The target is DNA polymerase III subunit chi from a Xanthomonadales bacterium.

Target sequence: MQVRFYQPETRFADDPQACLLGLVSQCYERGERVAWLVDDSATAALVDRRLWETPADSFIPHQIAGQDDDQACPVLILPSPHAPGARPVVINQRSAAVTTAAERVLELIPGDPSGQQQARQRWRAYQASGIKPELVRL

Starting minibinder sequence: MSEEEELREAIERLIEKILEDFVRYARMNGISEEEIERQERKGREFLLELLRSAKTEEELIEVQKKVRKIRTETVKELMKEKLRKQ

The two are predicted to dock like this:
């Protein structure tokens, strides 16, 4: 399992979430199925709204988990306790580190000190499980 | 370029992305190139006519929402078909 922590730089400094929107778009264009993990339904609704508010030519197919046809959707937003299933790419916006068998995990380092401390805790959790996370600056 | 012209062009680009999605998934499902070309042409005509029917900015915004939903449903429908063949 490859784990990458993305550090937003100048381009995304005021909107780190925009970093994830770009990453999921790249995954979609490569034909990769994505599980977007969030902690709760309120956060899932915010992610869904952000994906809907992209320019028309940037819109990607997505839905929030809980529908009969979830498995047919290339980008699935999963509030806890929904599991990512067999999707190769996991975007993690849950407080806990990803423990399922994914090929790649995309982590975002937030701009606030509390979120940065939580990201450091997830980084240490990955290390404790034998994974060496990578830092990617954007 | 005006905001309305920019939105119309963005919807045209989205239409092309829908057709690209269709071609990609149809090939994965084993649909013949002749049938793919026929369905792509039919789909393009339908989507462009939908766009041309929008006469006001409000109508154009509604077409944008509809075309976004069509992209999602096109991909899901082709994926459902692929999953059934497995």
């Amino acid at each position: 399992m490859q784990v990458r922590f993305y550090q937003p730089e100048t381009r995304f400094a005021d909107d780190p979430q925009a970093c994830l929107l770009g990453l999921v778009s790249q995954c979609y264009e490569r034909g990769e199925r994505v599980a977007w993990l969030v902690d709760d339904s309120a956060t899932a609704a915010l992610v869904d709204r952000r994906l809907w508010e992209t320019p028309a030519d940037s819109f990607i197919p997505h839905q929030i988990a809980g529908q009969d046809d979830d498995q047919a959707c290339p980008v699935l937003i999963l509030p806890s306790p929904h599991a990512p299933g067999a999707r190769p790419v996991v975007i993690n916006q849950r407080s806990a580190a990803v423990t399922t068998a994914a090929e790649r995990v995309l982590e975002l380092i937030p701009g606030d000190p509390s979120g940065q401390q939580q990201a450091r805790q997830r980084w240490r959790a990955y290390q404790a499980s034998g994974i060496k996370p990578e830092l990617v600056r954007l | 370029m005006s905001e309305e012209e920019e939105l119309r062009e963005a919807i045209e680009r989205l239409i092309e992305k829908i057709l690209e999605d269709f071609v990609r998934y149809a090939r994965m499902n084993g649909i013949s190139e002749e049938e793919i070309e026929r369905q792509e042409r039919k789909g393009r005509e339908f989507l462009l006519e939908l766009l041309r029917s929008a006469k006001t900015e409000e109508e154009l915004i509604e077409v944008q929402k509809k075309v976004r939903k069509i992209r999602t449903e096109t991909v899901k429908e082709l994926m459902k078909e692929k999953l059934r063949k497995q």

All structures and outcomes described here were computed, and remain predictions untested by experiment.

The first step made the binder substitutions Ala10→Tyr, Asp21→Tyr and Val75→Met. Ala10 had grazed the target's Ala56 and Asp57, Asp21 had hydrogen-bonded to its Tyr28, and Val75 had rested on its Pro61 and Pro74. For this variant, predicted affinity declined sharply. No reliable binding pose emerged, perhaps because the larger side chains crowded the interface, and the starting design was kept.

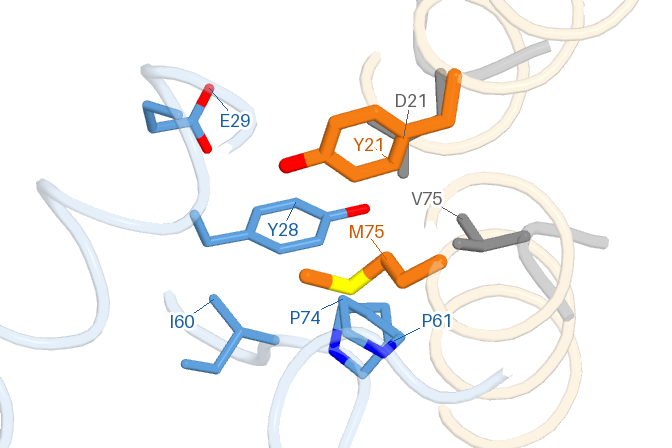
Val75→Met and Asp21→Tyr laid onto the earlier pose near Tyr28, Pro61 and Pro74, with old side chains gray, new ones orange and target residues blue. In every panel, a dashed line is a polar contact in that particular model; the text counts only contacts that most of the models share.

The next step combined Arg24→Lys and Met79→Glu. Arg24 had hydrogen-bonded to the backbone of target Glu29, and Met79 had leaned on target Ala72. Following these substitutions, modelled binding was severely impaired. Glu79 formed a salt bridge with target Arg33, but Lys24 made no lasting contact and binder Asp21 lost target Tyr28. Those losses may have outweighed the new charge pair, and both substitutions were dropped.

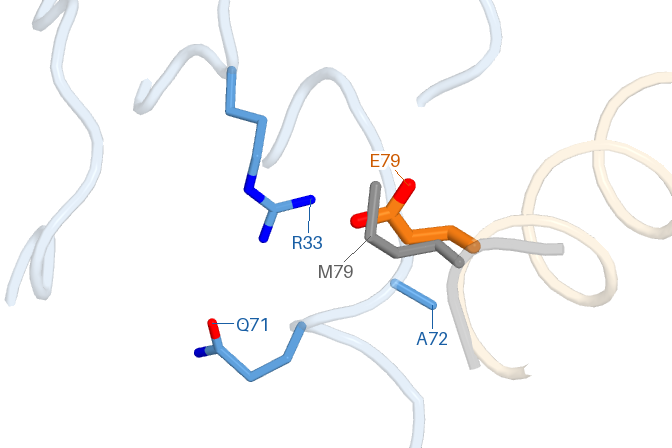
Met79→Glu beside target Arg33, Gln71 and Ala72.

Arg24→Lys was then tried with Leu14→Gly and Arg71→Ala. Leu14 had touched target Ala56, while Arg71 had engaged the target's Tyr28, Glu29, Pro61 and Phe59 backbone. The substitutions enhanced predicted affinity, giving a new best design so far. Gly14 and Lys24 only brushed the target, but Ala71 and binder Ile18 now lay against target Phe59, and binder Arg68 gained a hydrogen bond to the backbone of target Ser58. Smaller side chains may have let the helices settle around Phe59, though no single substitution could be credited.

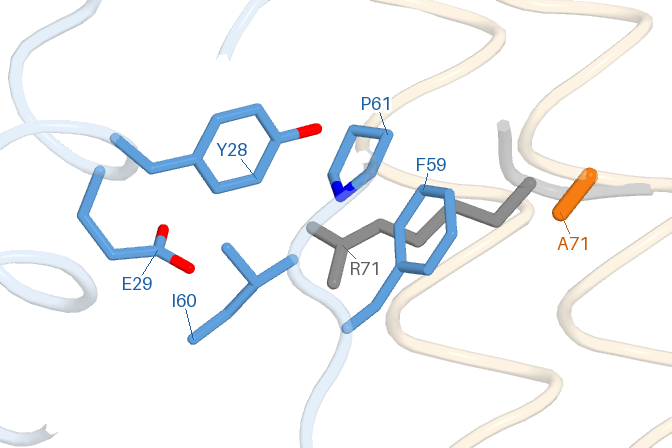
Arg71→Ala among target Tyr28, Glu29, Phe59 and Pro61.

On this new base came Leu7→Glu and Ile18→Val. Leu7 had skimmed target Ala56, and Ile18 had met target Phe59. The variant was predicted to be affinity-lowering and was set aside. Neither new residue held a steady contact, and binder Arg68 lost some backbone hydrogen bonds. Valine, one carbon shorter, probably could not reach the ring.

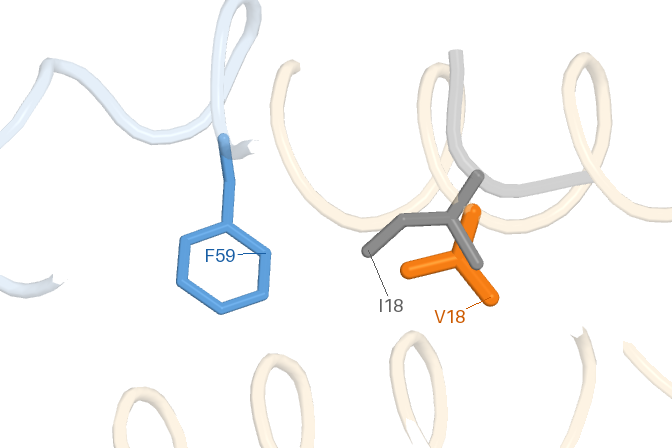
Ile18→Val beside target Phe59.

Lys17→Phe, Lys69→Tyr and Leu83→Thr followed. Lys17 had formed a salt bridge with target Glu29, while Lys69 and Leu83 had lightly touched target Trp52 and Gln71, respectively. The computed verdict was strongly unfavorable. Phe17 lay against the target's Tyr28, Phe59 and Ile60, but Tyr69 and Thr83 found no stable partner. The added hydrophobic contact apparently could not replace what was lost, including the charge pair.

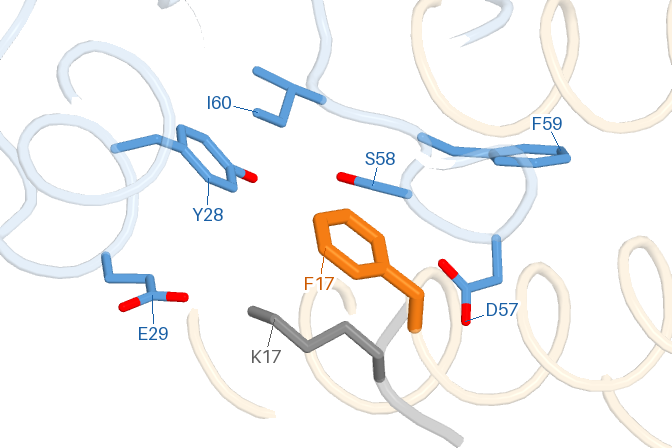
Lys17→Phe near target Tyr28, Glu29, Phe59 and Ile60.

The following step paired Phe46→Tyr, in the middle helix and without steady target contact, with Met79→Gln, beside target Ala72. When the binder carried both, its predicted affinity fell. Gln79 still touched Ala72 and Tyr46 stayed out of the interface, so their own contacts explained little. Elsewhere, binder Ile18 lost target Phe59 and binder Gln64 lost target Ala56.

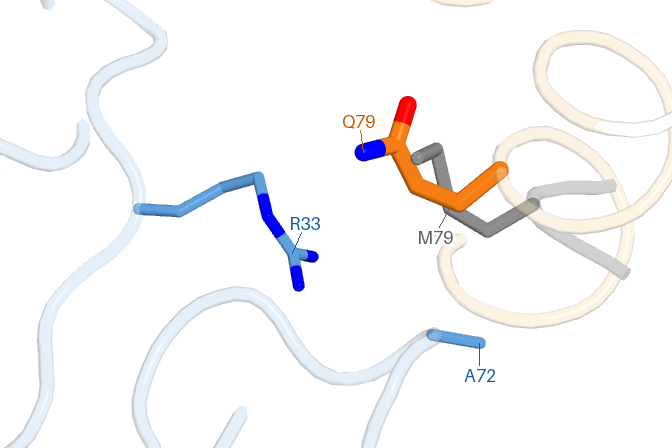
Met79→Gln beside target Arg33 and Ala72.

Next came Ala10→Gly, Arg68→Ile and Lys80→Arg. Ala10 sat at the edge by target Ala56, and Lys80 had paired with target Asp69. Arg68 had rested on the target's Trp52 and hydrogen-bonded to the backbone of its Trp52, Thr54, Pro55 and Ser58. For this variant, modelled affinity dropped steeply. Ile68 kept only the nonpolar contact with Trp52, and Arg80 lost the salt bridge. Arginine can donate hydrogen bonds to several carbonyls at once and isoleucine's side chain to none, which made position 68 the likeliest cause.

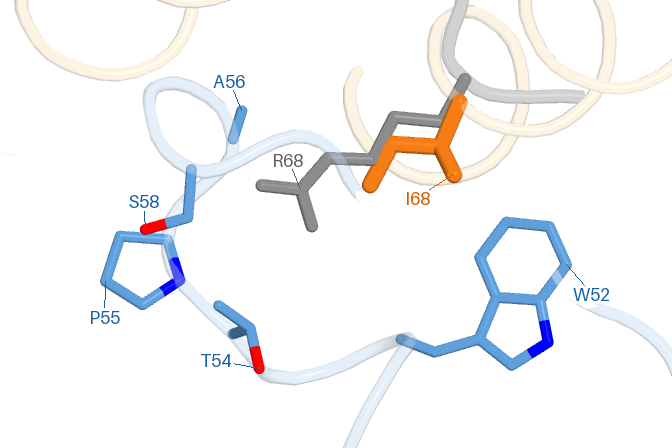
Arg68→Ile beside target Trp52, Thr54, Pro55 and Ser58.

Gly14→Ile, Lys17→Trp and Asp21→Glu all lay in the first helix. Gly14 had been near target Ala56 and Asp57, Lys17 had paired with target Glu29, and Asp21 had touched target Tyr28 and Phe59. Following these substitutions, predicted binding was greatly impaired. The model found no dependable pose, plausibly because of the added bulk and the lost positive charge.

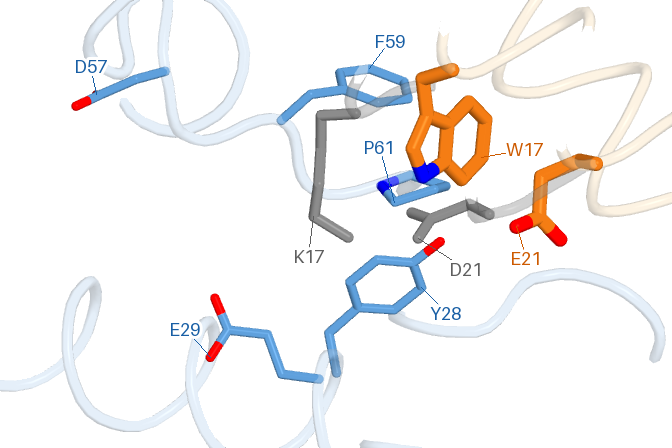
Lys17→Trp and Asp21→Glu near target Tyr28, Glu29, Asp57 and Phe59.

Another step joined Met79→Glu with Lys82→Arg. Met79 had lain on target Ala72, and Lys82 had no regular partner. The pair enhanced predicted affinity and was carried forward in the best design so far. Glu79 kept Ala72 and bridged to target Arg33, although Arg82 brought a like charge near Arg33 and binder Lys80 let go of target Asp69. The new salt bridge probably helped, but it had also formed in the poorly faring second step, so its value seemed to depend on the surrounding residues.

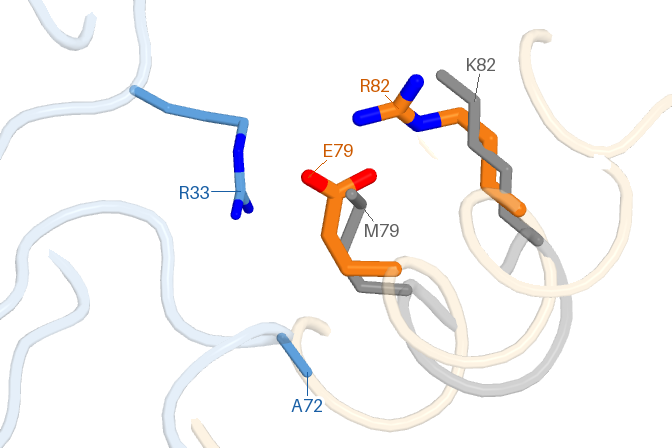
Met79→Glu and Lys82→Arg beside target Arg33 and Ala72.

Arg13→His and Val75→Leu were tested on that design. Arg13 had formed a salt bridge with target Asp57, and Val75 had sat against target Phe59 and Pro74. This variant was predicted to be strongly affinity-lowering. His13, largely uncharged, merely touched Asp57, and Leu75 kept Phe59 but lost Pro74. Either the missing charge or the altered shape could have been responsible.

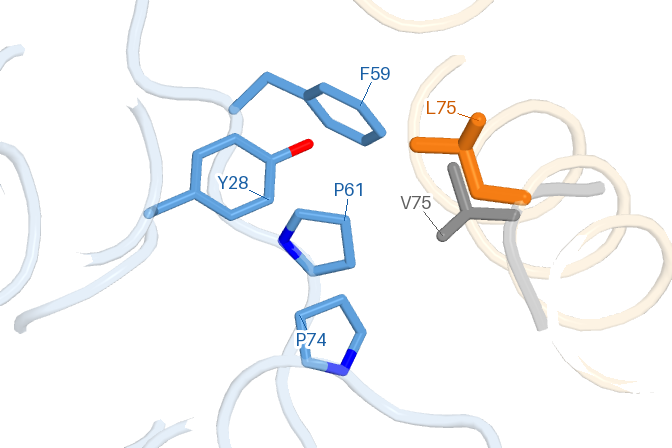
Val75→Leu among target Tyr28, Phe59, Pro61 and Pro74.

Then came Lys17→Glu, Arg68→Met and Val75→Ala, at the residues that had held the target's Glu29, its backbone from Trp52 to Ser58, and its Phe59 and Pro74, respectively. The modelled verdict was heavily unfavorable, with no trustworthy pose. Glu17 would be expected to repel Glu29, Met68 could not supply arginine's hydrogen bonds, and Ala75 offered less nonpolar surface.

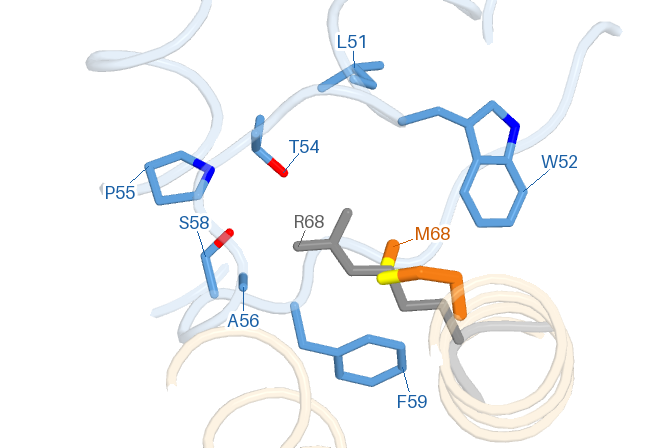
Arg68→Met laid onto the earlier pose near target Trp52, Thr54, Pro55 and Ser58.

Arg13→Met, Val75→Thr and Lys80→Arg came next. Arg13 had paired with target Asp57, Val75 had contacted target Phe59 and Pro74, and Lys80 now only grazed target Asp69 and Ala72. With these in the binder, expected affinity fell. Met13 touched Asp57 without a salt bridge, Thr75 traded Phe59 for target Pro61, and Arg80 remained peripheral. Threonine resembles valine in shape, but its hydroxyl may have suited this nonpolar patch less well.

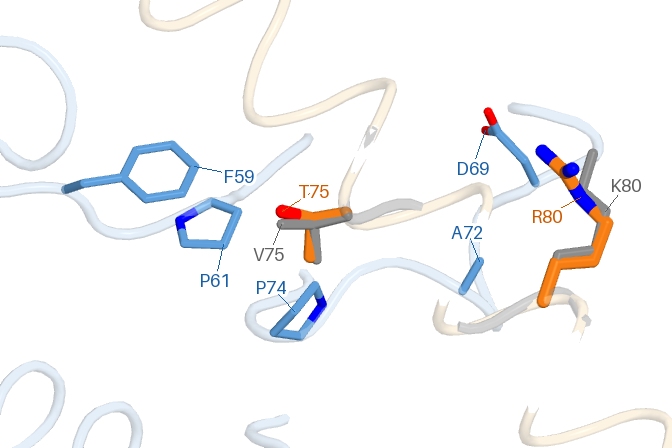
Val75→Thr and Lys80→Arg with target Phe59, Pro61, Asp69, Ala72 and Pro74.

A further step made Ala10→Val, Lys65→Phe and Val75→Met. Ala10 and Lys65 had been in slight contact with target Ala56 and Trp52, respectively, and Val75 had rested on target Phe59 and Pro74. For this variant, computed affinity declined greatly. Phe65 settled against Trp52, but Met75 and the binder's Ile18 and Asp21 all lacked contact with Phe59. The larger residues may have displaced the helices from that ring.

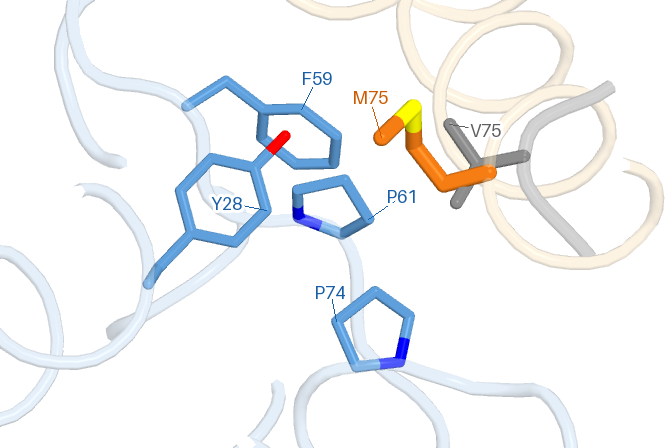
Val75→Met among target Tyr28, Phe59, Pro61 and Pro74.

Ala10→Gly, Arg13→Leu and Asp21→Glu altered the first helix again. Ala10 had skirted target Ala56 and Asp57, Arg13 had paired with Asp57, and Asp21 had hydrogen-bonded to target Tyr28. Following these substitutions, modelled binding was much weaker. Glu21 kept aspartate's contacts, but Leu13 could not form a salt bridge, and the distant one between binder Glu79 and target Arg33 also disappeared. These losses, and perhaps glycine's loosening of the helix, offered an explanation.

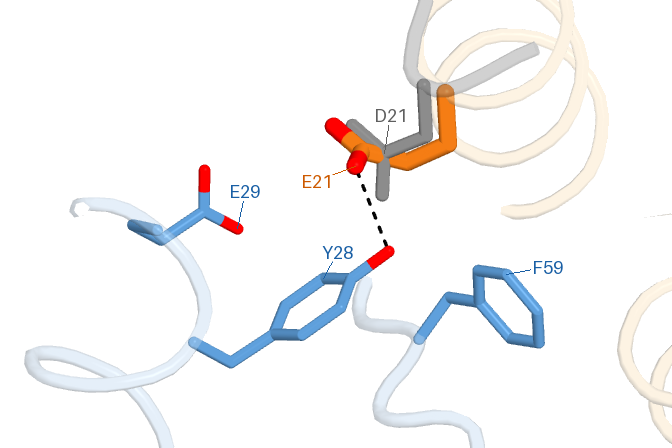
Asp21→Glu beside target Tyr28, Glu29 and Phe59.

Gln64→Met and Glu79→Pro both lay in the third helix. Gln64 had touched target Ala56, and Glu79 had engaged target Arg33 and Ala72. The substitutions drastically reduced predicted affinity, leaving no credible pose. Proline removed the negative charge and, lacking a backbone amide hydrogen, probably disrupted the helix.

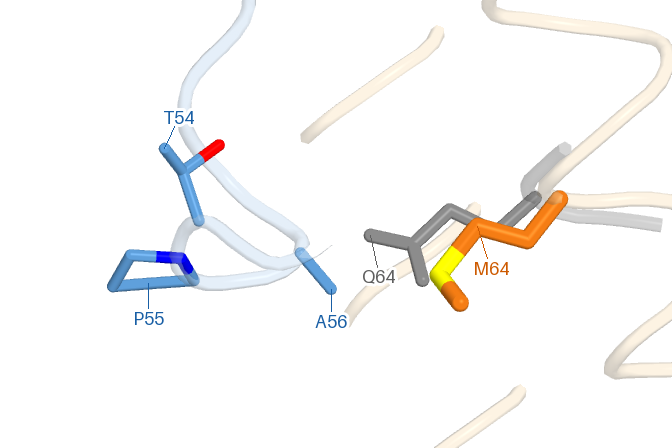
Gln64→Met beside target Thr54, Pro55 and Ala56.

Ala10→Leu and Arg13→Pro replaced a faint contact with target Ala56 and Asp57 and the salt bridge to Asp57, respectively. The variant was predicted to be severely affinity-lowering. Leu10 added no firm contact, Pro13 touched Asp57 without a charge, and binder Ile18 and Asp21 lost target Phe59. Here too, proline may have distorted a contacting helix.

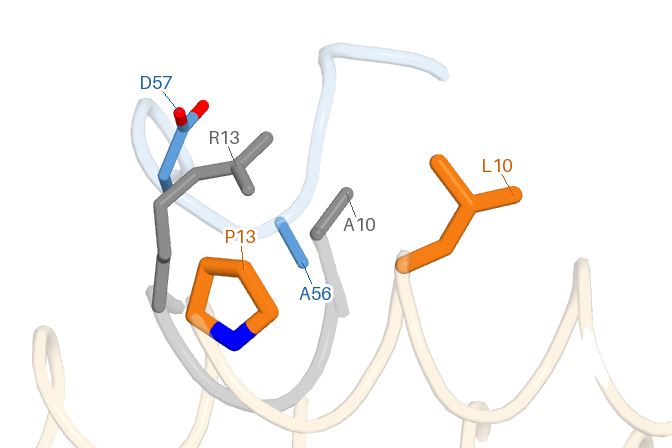
Arg13→Pro and Ala10→Leu beside target Ala56 and Asp57.

Lys17→Leu was combined with Lys76→Arg. Lys17 had paired with target Glu29, while Lys76 had bridged to the target's Asp69, hydrogen-bonded to its Gln63 and touched its Ala72 and Cys73. The predicted verdict was strongly unfavorable. Leu17 only brushed target Asp57 and Ser58, and Arg76 kept Gln63 and Cys73 but lost Asp69 and Ala72. Both salt bridges were gone, suggesting that at position 76 geometry mattered as well as charge.

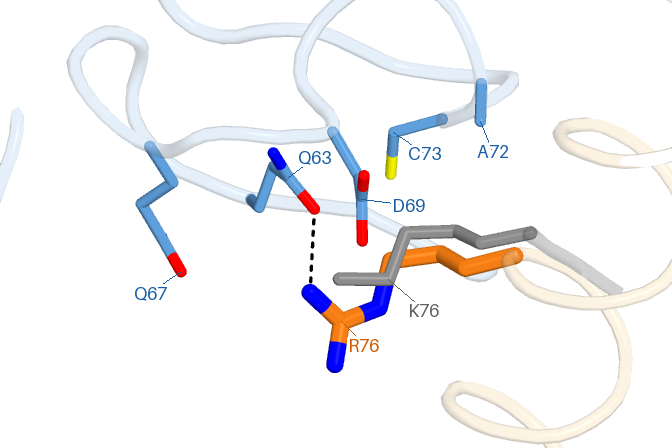
Lys76→Arg among target Gln63, Asp69, Ala72 and Cys73.

The best design overall carried Leu14→Gly, Arg24→Lys, Arg71→Ala, Met79→Glu and Lys82→Arg. It was predicted to bind far better than the starting design, with a confidently modelled interface.

Final sequence: MSEEEELREAIERGIEKILEDFVKYARMNGISEEEIERQERKGREFLLELLRSAKTEEELIEVQKKVRKIATETVKELEKERLRKQ

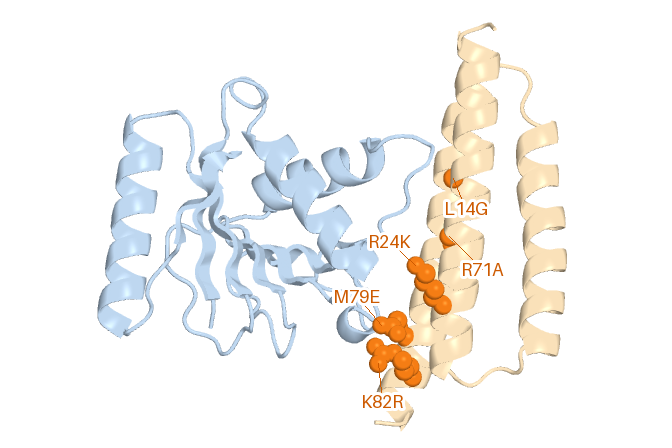
The final complex, with the target pale blue, the binder pale orange and the side chains that differ from the start as orange spheres.

Since substitutions always came in groups, the lessons for single positions are inferences. The predictions favored a close nonpolar fit around target Phe59, made by binder Ile18, a small Ala71 and a compact Val75 that also reached target Pro74. Around it they favored binder Arg68 against the target backbone from Trp52 to Ser58, and binder Asp21 against target Tyr28. They also favored complementary charges, with binder Arg13, Lys17, Lys76 and Glu79 facing target Asp57, Glu29, Asp69 and Arg33, respectively. They disfavored variants that removed these charges, replaced Arg68 with a nonpolar residue, changed the size or polarity of Val75, or put proline in a contacting helix.